User: Which surface does this nanobody cover? Its target is a transglycosylase SLT domain-containing protein from Cytophagales, possibly just one domain of it.

Target: MLILLSYVKENQAAFGAKVSQVASSLGIDPNELMIVMYKESKLNHRVVNSQSGATGLIQFMPSTARSLGTTTAALAAMSNLQQLDYVERYLRTYKGRMKRLIDVYLAVFYPAAMGKASNYVIAKSGSTVYNQNAGLDINRNGAITISDIESWLLSQLPKEAQNYESKKKAIG

Starting nanobody: QVQLQESGGGLVQAGGSLRLSCAASGNTYGIIAMGWYRQAPGKEREFVAGIMFEDINYADSVKGRFTISRDNAKNTVYLQMNSLKPEDTAVYYCAARNLPTQAYYWGQGTQVTVSS

Computed backbone of the complex, before any changes:
Amino acid sequence: MLILLSYVKENQAAFGAKVSQVASSLGIDPNELMIVMYKESKLNHRVVNSQSGATGLIQFMPSTARSLGTTTAALAAMSNLQQLDYVERYLRTYKGRMKRLIDVYLAVFYPAAMGKASNYVIAKSGSTVYNQNAGLDINRNGAITISDIESWLLSQLPKEAQNYESKKKAIG
Amino acid sequence: QVQLQESGGGLVQAGGSLRLSCAASGNTYGIIAMGWYRQAPGKEREFVAGIMFEDINYADSVKGRFTISRDNAKNTVYLQMNSLKPEDTAVYYCAARNLPTQAYYWGQGTQVTVSS
Repeated sequence: MLILLSYVKENQAAFGAKVSQVASSLGIDPNELMIVMYKESKLNHRVVNSQSGATGLIQFMPSTARSLGTTTAALAAMSNLQQLDYVERYLRTYKGRMKRLIDVYLAVFYPAAMGKASNYVIAKSGSTVYNQNAGLDINRNGAITISDIESWLLSQLPKEAQNYESKKKAIG
Repeated sequence: QVQLQESGGGLVQAGGSLRLSCAASGNTYGIIAMGWYRQAPGKEREFVAGIMFEDINYADSVKGRFTISRDNAKNTVYLQMNSLKPEDTAVYYCAARNLPTQAYYWGQGTQVTVSS
């Protein structure tokens, strides 16, 4: 069952079906694709960040849109169904590298960190970036890791998504 | 609110060098990345170099010529631009990225002009 569909205000049934098709073609969990799009735009394909120009379901940056053969202006005029074609094109670069929720999120948010283990340290105590983000060090061991980013991501999601990921980990 | 103050732009001959600076001030809580984008006339803004947490990334067009670095004590990032080419001519923007809000903050831009 596809989660978070209640947040999709246009073309809900067709959108859900197309998300499942896109996720299948990428070899990823369709619910985790929904989660990442929720995190980026709350599943509102019309969102435009006026400062950065980031647009749509996964907040395409203008340079990213151009590399995919479109523009952020064109993406803003598209339906959510049409934008999913570009979501698929973007994520195709990372096909085979997205096994976990955090992989799908990093592909959109922080691709340079993809492929790192959960315990990979991205910031250490004493650095400015650590001090500016110390709340991410949940276990207070002086390191912010990939797993800390994943825990933070989960904490930002509706309970439906948190429950889905919790059950998935218990089975897996 | 985060304010970004850029400096160091100017006119330089091809093959020359410039060093750009960007100082972040105001509420920097949640900032996870700082870096540089550039926009040439008639083109869209493009990524140049960035530091995200402890990881550094460069656009392919500047690898080996540009070096990004950070002074943690001053909350400042630098872009050392060597072997400059006319195609590097652009307005260079400092950017910062906030994790909790996913907001981007931009500086005012500094002009870099590389004459042939």

Reply: It covers a largely helical face, with target F109, Y110, L136 and W152 offering hydrophobic surface and a strand around I122 offering backbone hydrogen bonds. Numbering is sequential along each chain, not by an antibody scheme. Every structure and binding outcome here comes from computation rather than experiment.

User: Tell me if T28Y with I31N compromises binding.

Reply: Yes, predicted binding is compromised, so the start remains the incumbent. In CDR1, T28 hydrogen-bonds to target Q132, and the I31 backbone to target N133. The mutant cannot be placed reliably, so its contacts are unknown. A bulkier 28 or a polar 31 might unsettle the loop.

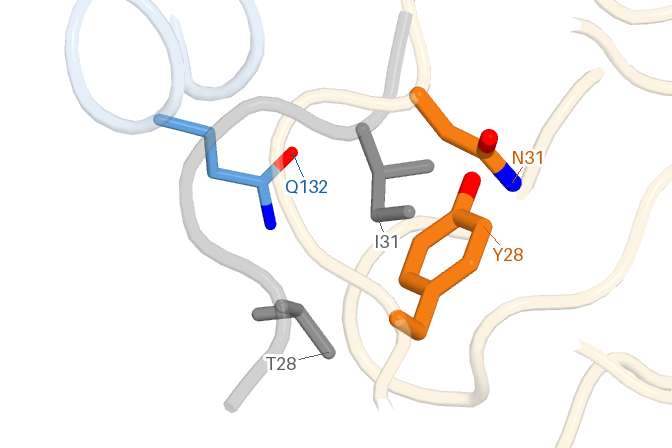
T28Y and I31N near target Q132, with old side chains gray, new ones orange and target residues blue. Only one of the repeated predictions is pictured each time, with dashes for its possible hydrogen bonds; some don't hold up in repeat predictions, and the text doesn't count them.

User: Does M52I with P100F impair binding to the target?

Reply: Yes, binding is predicted to be impaired, and neither is kept. M52 in CDR2 rests against target F109 and Y110, while P100 in CDR3 only grazes target K39 and W152. Again no trustworthy pose emerges, and either mutation could be responsible.

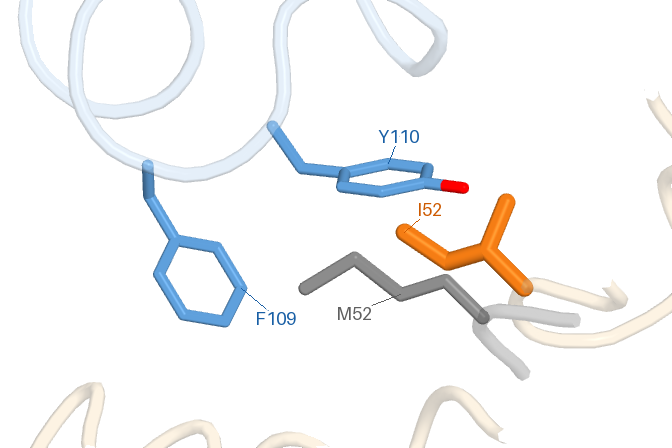
M52I beside target F109 and Y110.

User: Does L99M hurt binding?

Reply: No, it is predicted to help, and this mutant becomes the incumbent. L99 in CDR3 lies against target F109, L136 and W152. Methionine keeps those neighbours and also reaches target I149, suggesting that a longer, unbranched chain follows this hydrophobic hollow further.

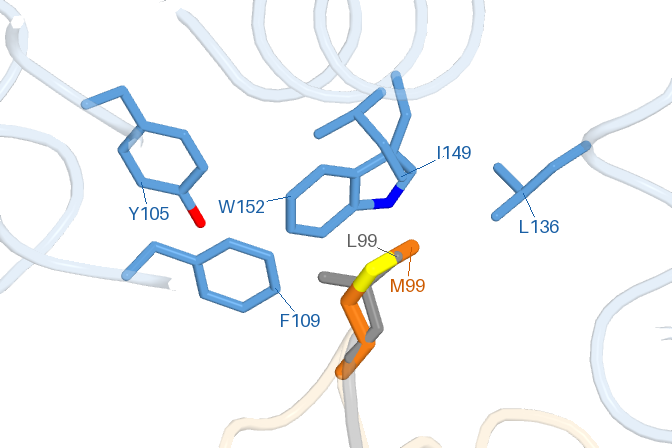
L99M among target Y105, F109, L136, I149 and W152.

User: Tell me if adding I32V and M52F compromises binding.

Reply: It doesn't; predicted binding is far stronger, and both are carried forward. V32 in CDR1 touches target F109, as isoleucine did. F52 leaves F109, stays against target Y110 and reaches A113, I122 and I149.

The surroundings shift too: binder A33 meets target Y110, F47 meets A112 and F53 meets A123, while binder F53 and D55 let go of Y110. The ring plausibly fills a hydrophobic pocket and reseats the nanobody, though V32 may share the credit.

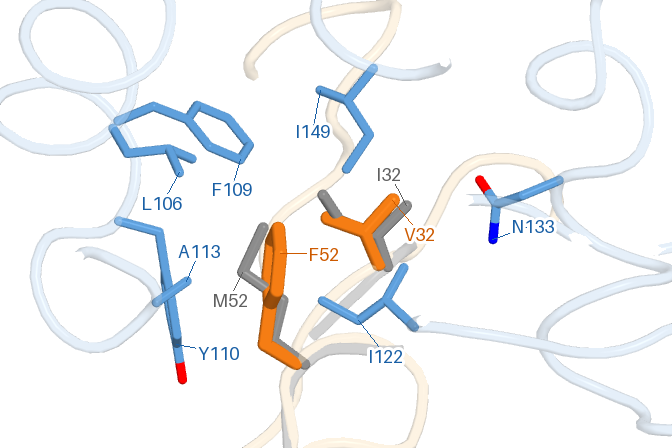
M52F and I32V near target F109, Y110, A113, I122 and I149, with the old binder laid onto the new pose.

User: Does F52I with Q102N impair binding?

Reply: Yes, severely in the prediction, so the incumbent stands. I52 falls back to target F109 and Y110, much like the original methionine, and the new contacts of binder A33, F47 and F53 disappear. In CDR3, Q102's hydrogen bond to the target K39 backbone gives way to one from the N102 backbone to target N49. The reversal around 52 suggests the ring matters, though it isn't isolated.

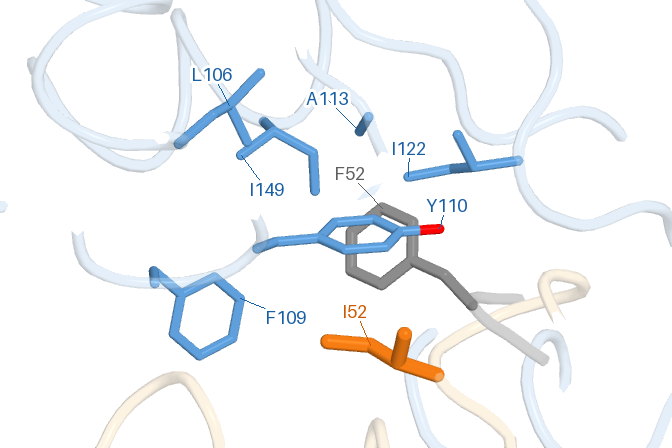
F52I among target F109, Y110, A113, I122 and I149.

User: Does M99Y hurt binding?

Reply: Yes, predicted binding suffers badly, and M99 stays. Tyrosine retains target F109, L136, I149 and W152 and adds Y105, while binder Q102 gains contacts with target Y105 and F109. Those contacts don't explain the drop. Perhaps a rigid ring with a polar hydroxyl fits this hollow poorly.

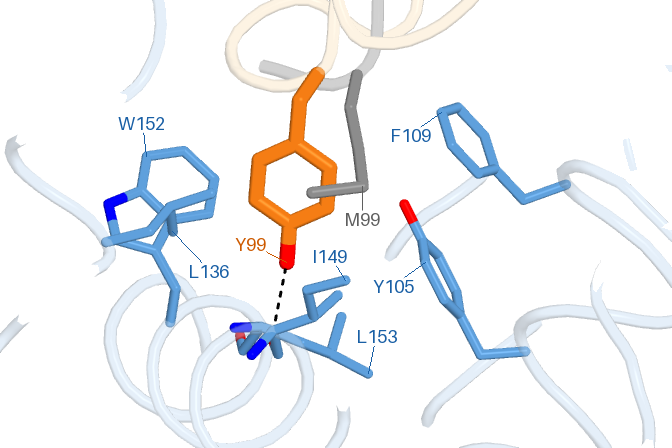
M99Y among target Y105, F109, L136, I149 and W152.

User: Tell me if V32T with F52Y compromises binding.

Reply: Yes, heavily by prediction, and both are dropped. T32 loses target F109 and only brushes V129 and N133. Y52 keeps target Y110 but loses A113, I122 and I149, and binder A33 and F47 lose their contacts with Y110 and A112. Each mutation brings a hydroxyl to a hydrophobic contact, which may be costly without a hydrogen-bond partner.

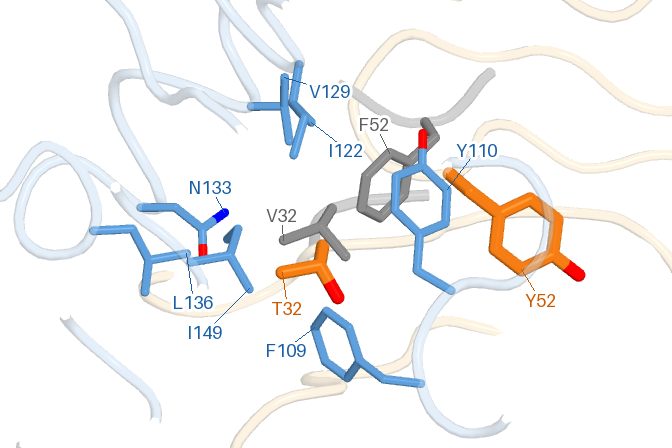
V32T and F52Y near target F109, Y110, I122, V129, N133 and I149.

User: Does Y29T with E54R impair binding?

Reply: Yes, the predicted loss is large, and the incumbent holds. Y29 in CDR1 leans on target Q132. E54 in CDR2 pairs its backbone with target I122, touches A123, and hydrogen-bonds to S127 and the K124 backbone. The mutant has no dependable pose. Arginine's side chain cannot accept hydrogen bonds as glutamate's does, a possible cause, though losing Y29 may also count.

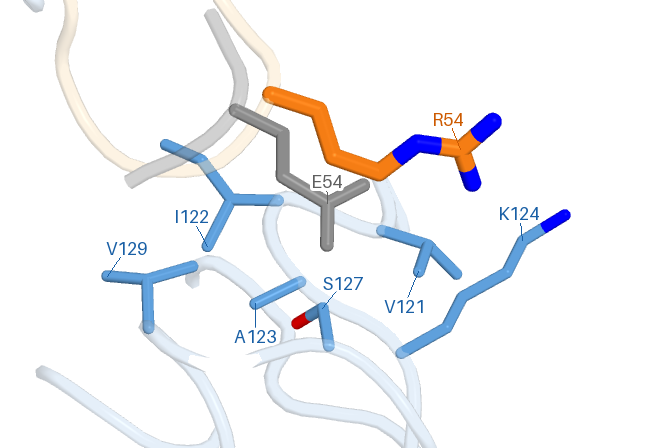
E54R near target I122, A123, K124 and S127, with the mutant laid onto the earlier design's pose.

User: Does F52V with Y104I hurt binding?

Reply: Yes, predicted binding is far weaker, so neither is kept. V52 touches and hydrogen-bonds through its backbone to target Y110 but loses A113, I122 and I149, presumably being too short. In CDR3, position 104 moves from target M61 to target S52. Either lost ring could contribute.

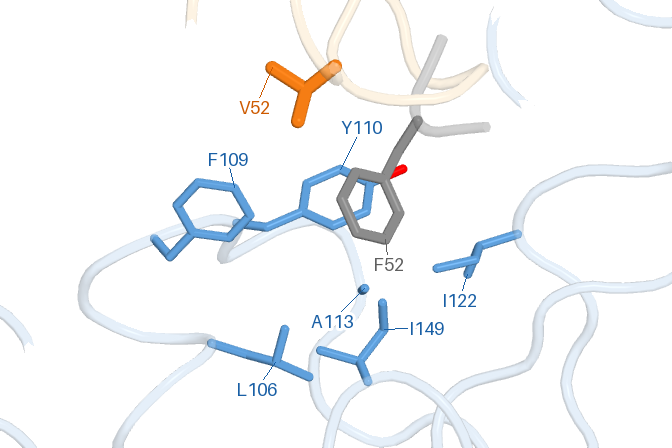
F52V among target Y110, A113, I122 and I149.

User: Tell me if Y104F compromises binding.

Reply: No, predicted binding is intact, about level with the incumbent, which keeps Y104. Both rings lie against target M61, so the hydroxyl appears dispensable.

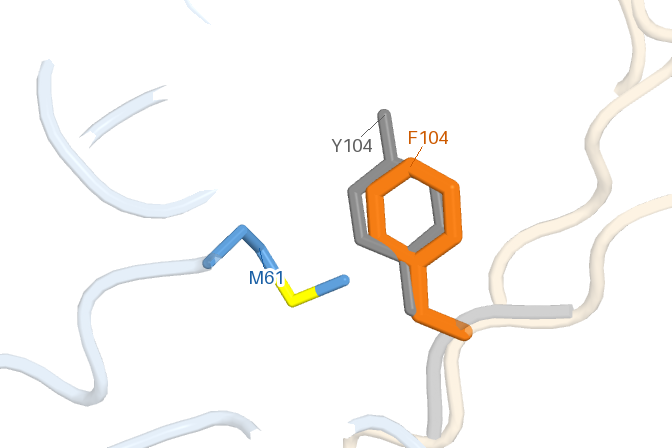
Y104F beside target M61.

User: Does going back with M99L impair binding?

Reply: No; predicted binding is about the same, and M99 stays. Leucine keeps target F109, L136 and W152, trading I149 for Y105. Binder Q102 gains a hydrogen bond to target Y105, while F52 and D55 lose touch with target I122. Methionine's earlier advantage therefore seems to depend on the surrounding design.

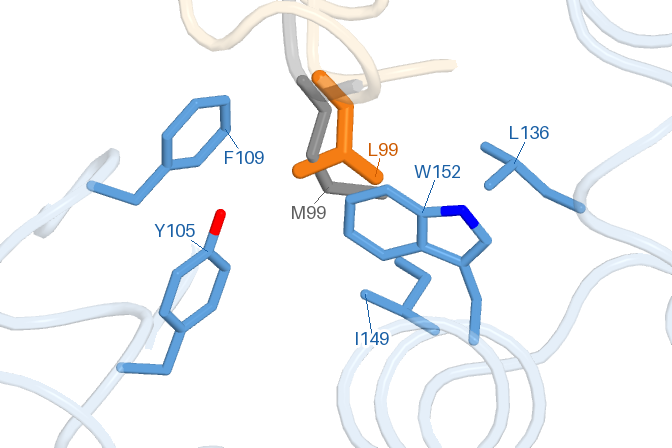
M99L among target Y105, F109, L136, I149 and W152.

User: Does P100F with Q102N hurt binding?

Reply: No, the pair is predicted to help, giving a new incumbent. Where proline hardly reached the target, F100 settles against target N133 and W152. Position 102 switches its hydrogen bond from the target K39 backbone to E40. Binder N57 gains a bond to target K116, while binder T28, Y29 and G30 release Q132.

Covering the tryptophan with a ring is a plausible gain, but the two mutations can't be separated. Each appeared earlier in a weaker mutant, so a poor pair needn't condemn both members.

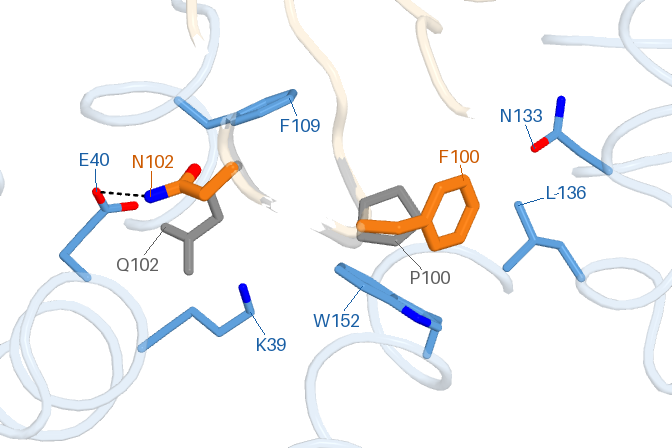
P100F and Q102N near target K39, E40, N133 and W152.

User: Tell me if D55S with Y104F compromises binding.

Reply: No, predicted binding is essentially level, and the incumbent stays. D55 in CDR2 forms a salt bridge with target K116 and a hydrogen bond with Y120. Serine merely skims them, and binder N57 also loses its bond to K116. F104 still meets target M61. These polar links seem to add little, perhaps because water competes for them.

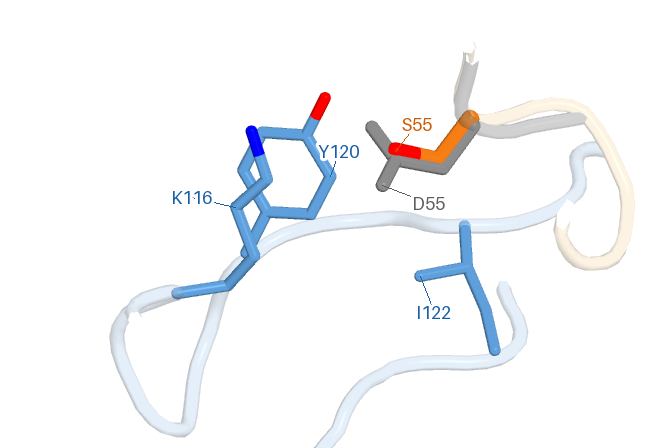
D55S near target K116, Y120 and I122.

User: Does G50L with F52Y impair binding?

Reply: Yes, predicted binding is greatly impaired, and both are discarded. G50 in CDR2 sits just within reach of target Y110, and F52 lies against Y110, A113 and I122. No credible pose is found for the mutant. Leucine may crowd Y110, or the tyrosine hydroxyl may not suit the pocket.

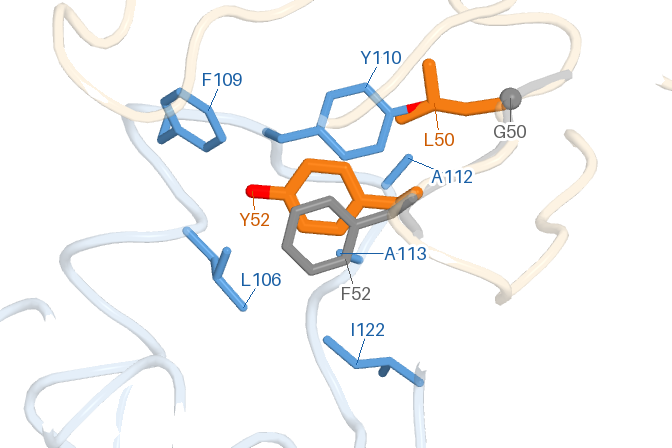
G50L and F52Y near target Y110, A113 and I122, with the mutant laid onto the earlier design's pose.

User: Does G50S with F100I hurt binding?

Reply: Yes, considerably in the prediction, so the incumbent remains. S50 gains a hydrogen bond and closer contact with target Y110. I100 keeps target W152 but loses N133. Binder F53 also loses N133, and F47 loses target A112. Even a small side chain at 50 may shift the fit, or isoleucine may cover too little; the new bond evidently doesn't compensate.

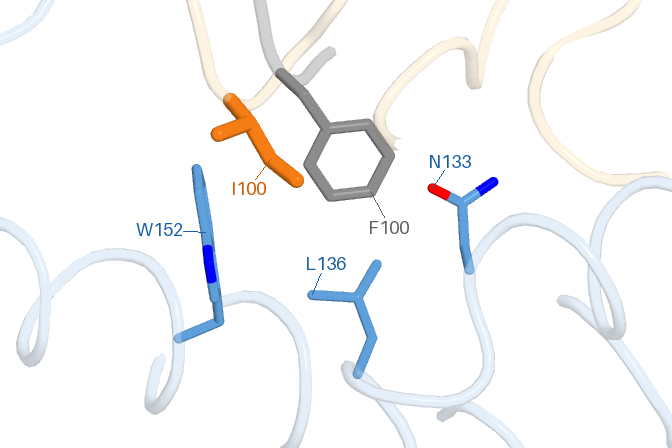
F100I near target N133, L136 and W152.

User: Tell me if N57Y compromises binding.

Reply: No, predicted binding is about unchanged, and N57 is retained. This CDR2 asparagine hydrogen-bonds to target K116 and the A112 backbone. Tyrosine instead lies across target Y110, A112 and A113. CDR1 regains target Q132, while binder F47 loses A112 and F53 loses V129. The gains and losses appear to cancel.

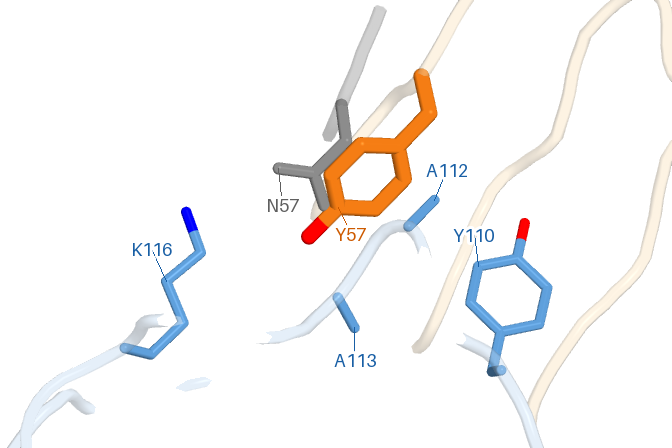
N57Y near target Y110, A112, A113 and K116.

User: Does E54T impair binding?

Reply: Yes, predicted binding falls sharply, and E54 stays. Threonine preserves the backbone pairing with target I122 and adds another bond to that backbone. However, it loses the hydrogen bonds to target S127 and the K124 backbone, along with contact with A123 and V129. Farther off, binder N102 loses its bond to target E40. Glutamate's reach and carboxylate seem to anchor CDR2 in a way backbone pairing alone cannot.

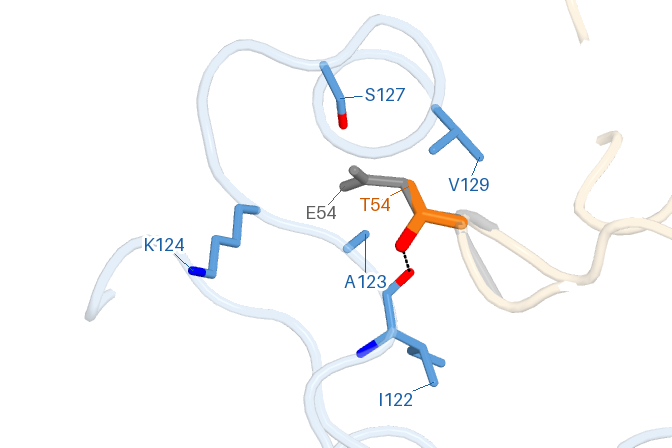
E54T near target I122, A123, K124, S127 and V129.

User: Which design comes out best, and what does this target want?

Reply: The best carries I32V, M52F, L99M, P100F and Q102N. Its modelled interface is confident, and its predicted binding is far better than the start's.

Final nanobody: QVQLQESGGGLVQAGGSLRLSCAASGNTYGIVAMGWYRQAPGKEREFVAGIFFEDINYADSVKGRFTISRDNAKNTVYLQMNSLKPEDTAVYYCAARNMFTNAYYWGQGTQVTVSS

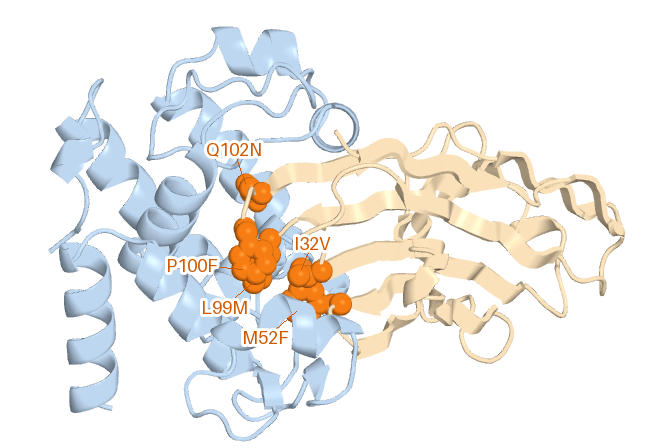
The final complex, with the target pale blue, the binder pale orange and side chains that differ from the start as orange spheres.

The predictions favor a hydrophobic centre with a polar anchor beside it. In CDR2, that means phenylalanine at 52 against target Y110, A113 and I122, and glutamate at 54 bonding to target S127 and the K124 backbone. Between them, F53 covers target I122, V129, L136 and I149, though it was never varied. In CDR1, valine at 32 suits target F109.

In CDR3, they favor methionine or leucine at 99 against target F109 and W152, and the combination of F100 on target W152 with N102 bonding to target E40. Binder 55 and 57 appear more forgiving, and either tyrosine or phenylalanine serves at 104.

The clearest things to avoid are tyrosine at 99 and threonine at 54, each costly alone. Isoleucine, valine or tyrosine at 52, side chains at 50, threonine at 32, arginine at 54 and isoleucine at 100 also look unfavorable, though that evidence comes only from paired mutations.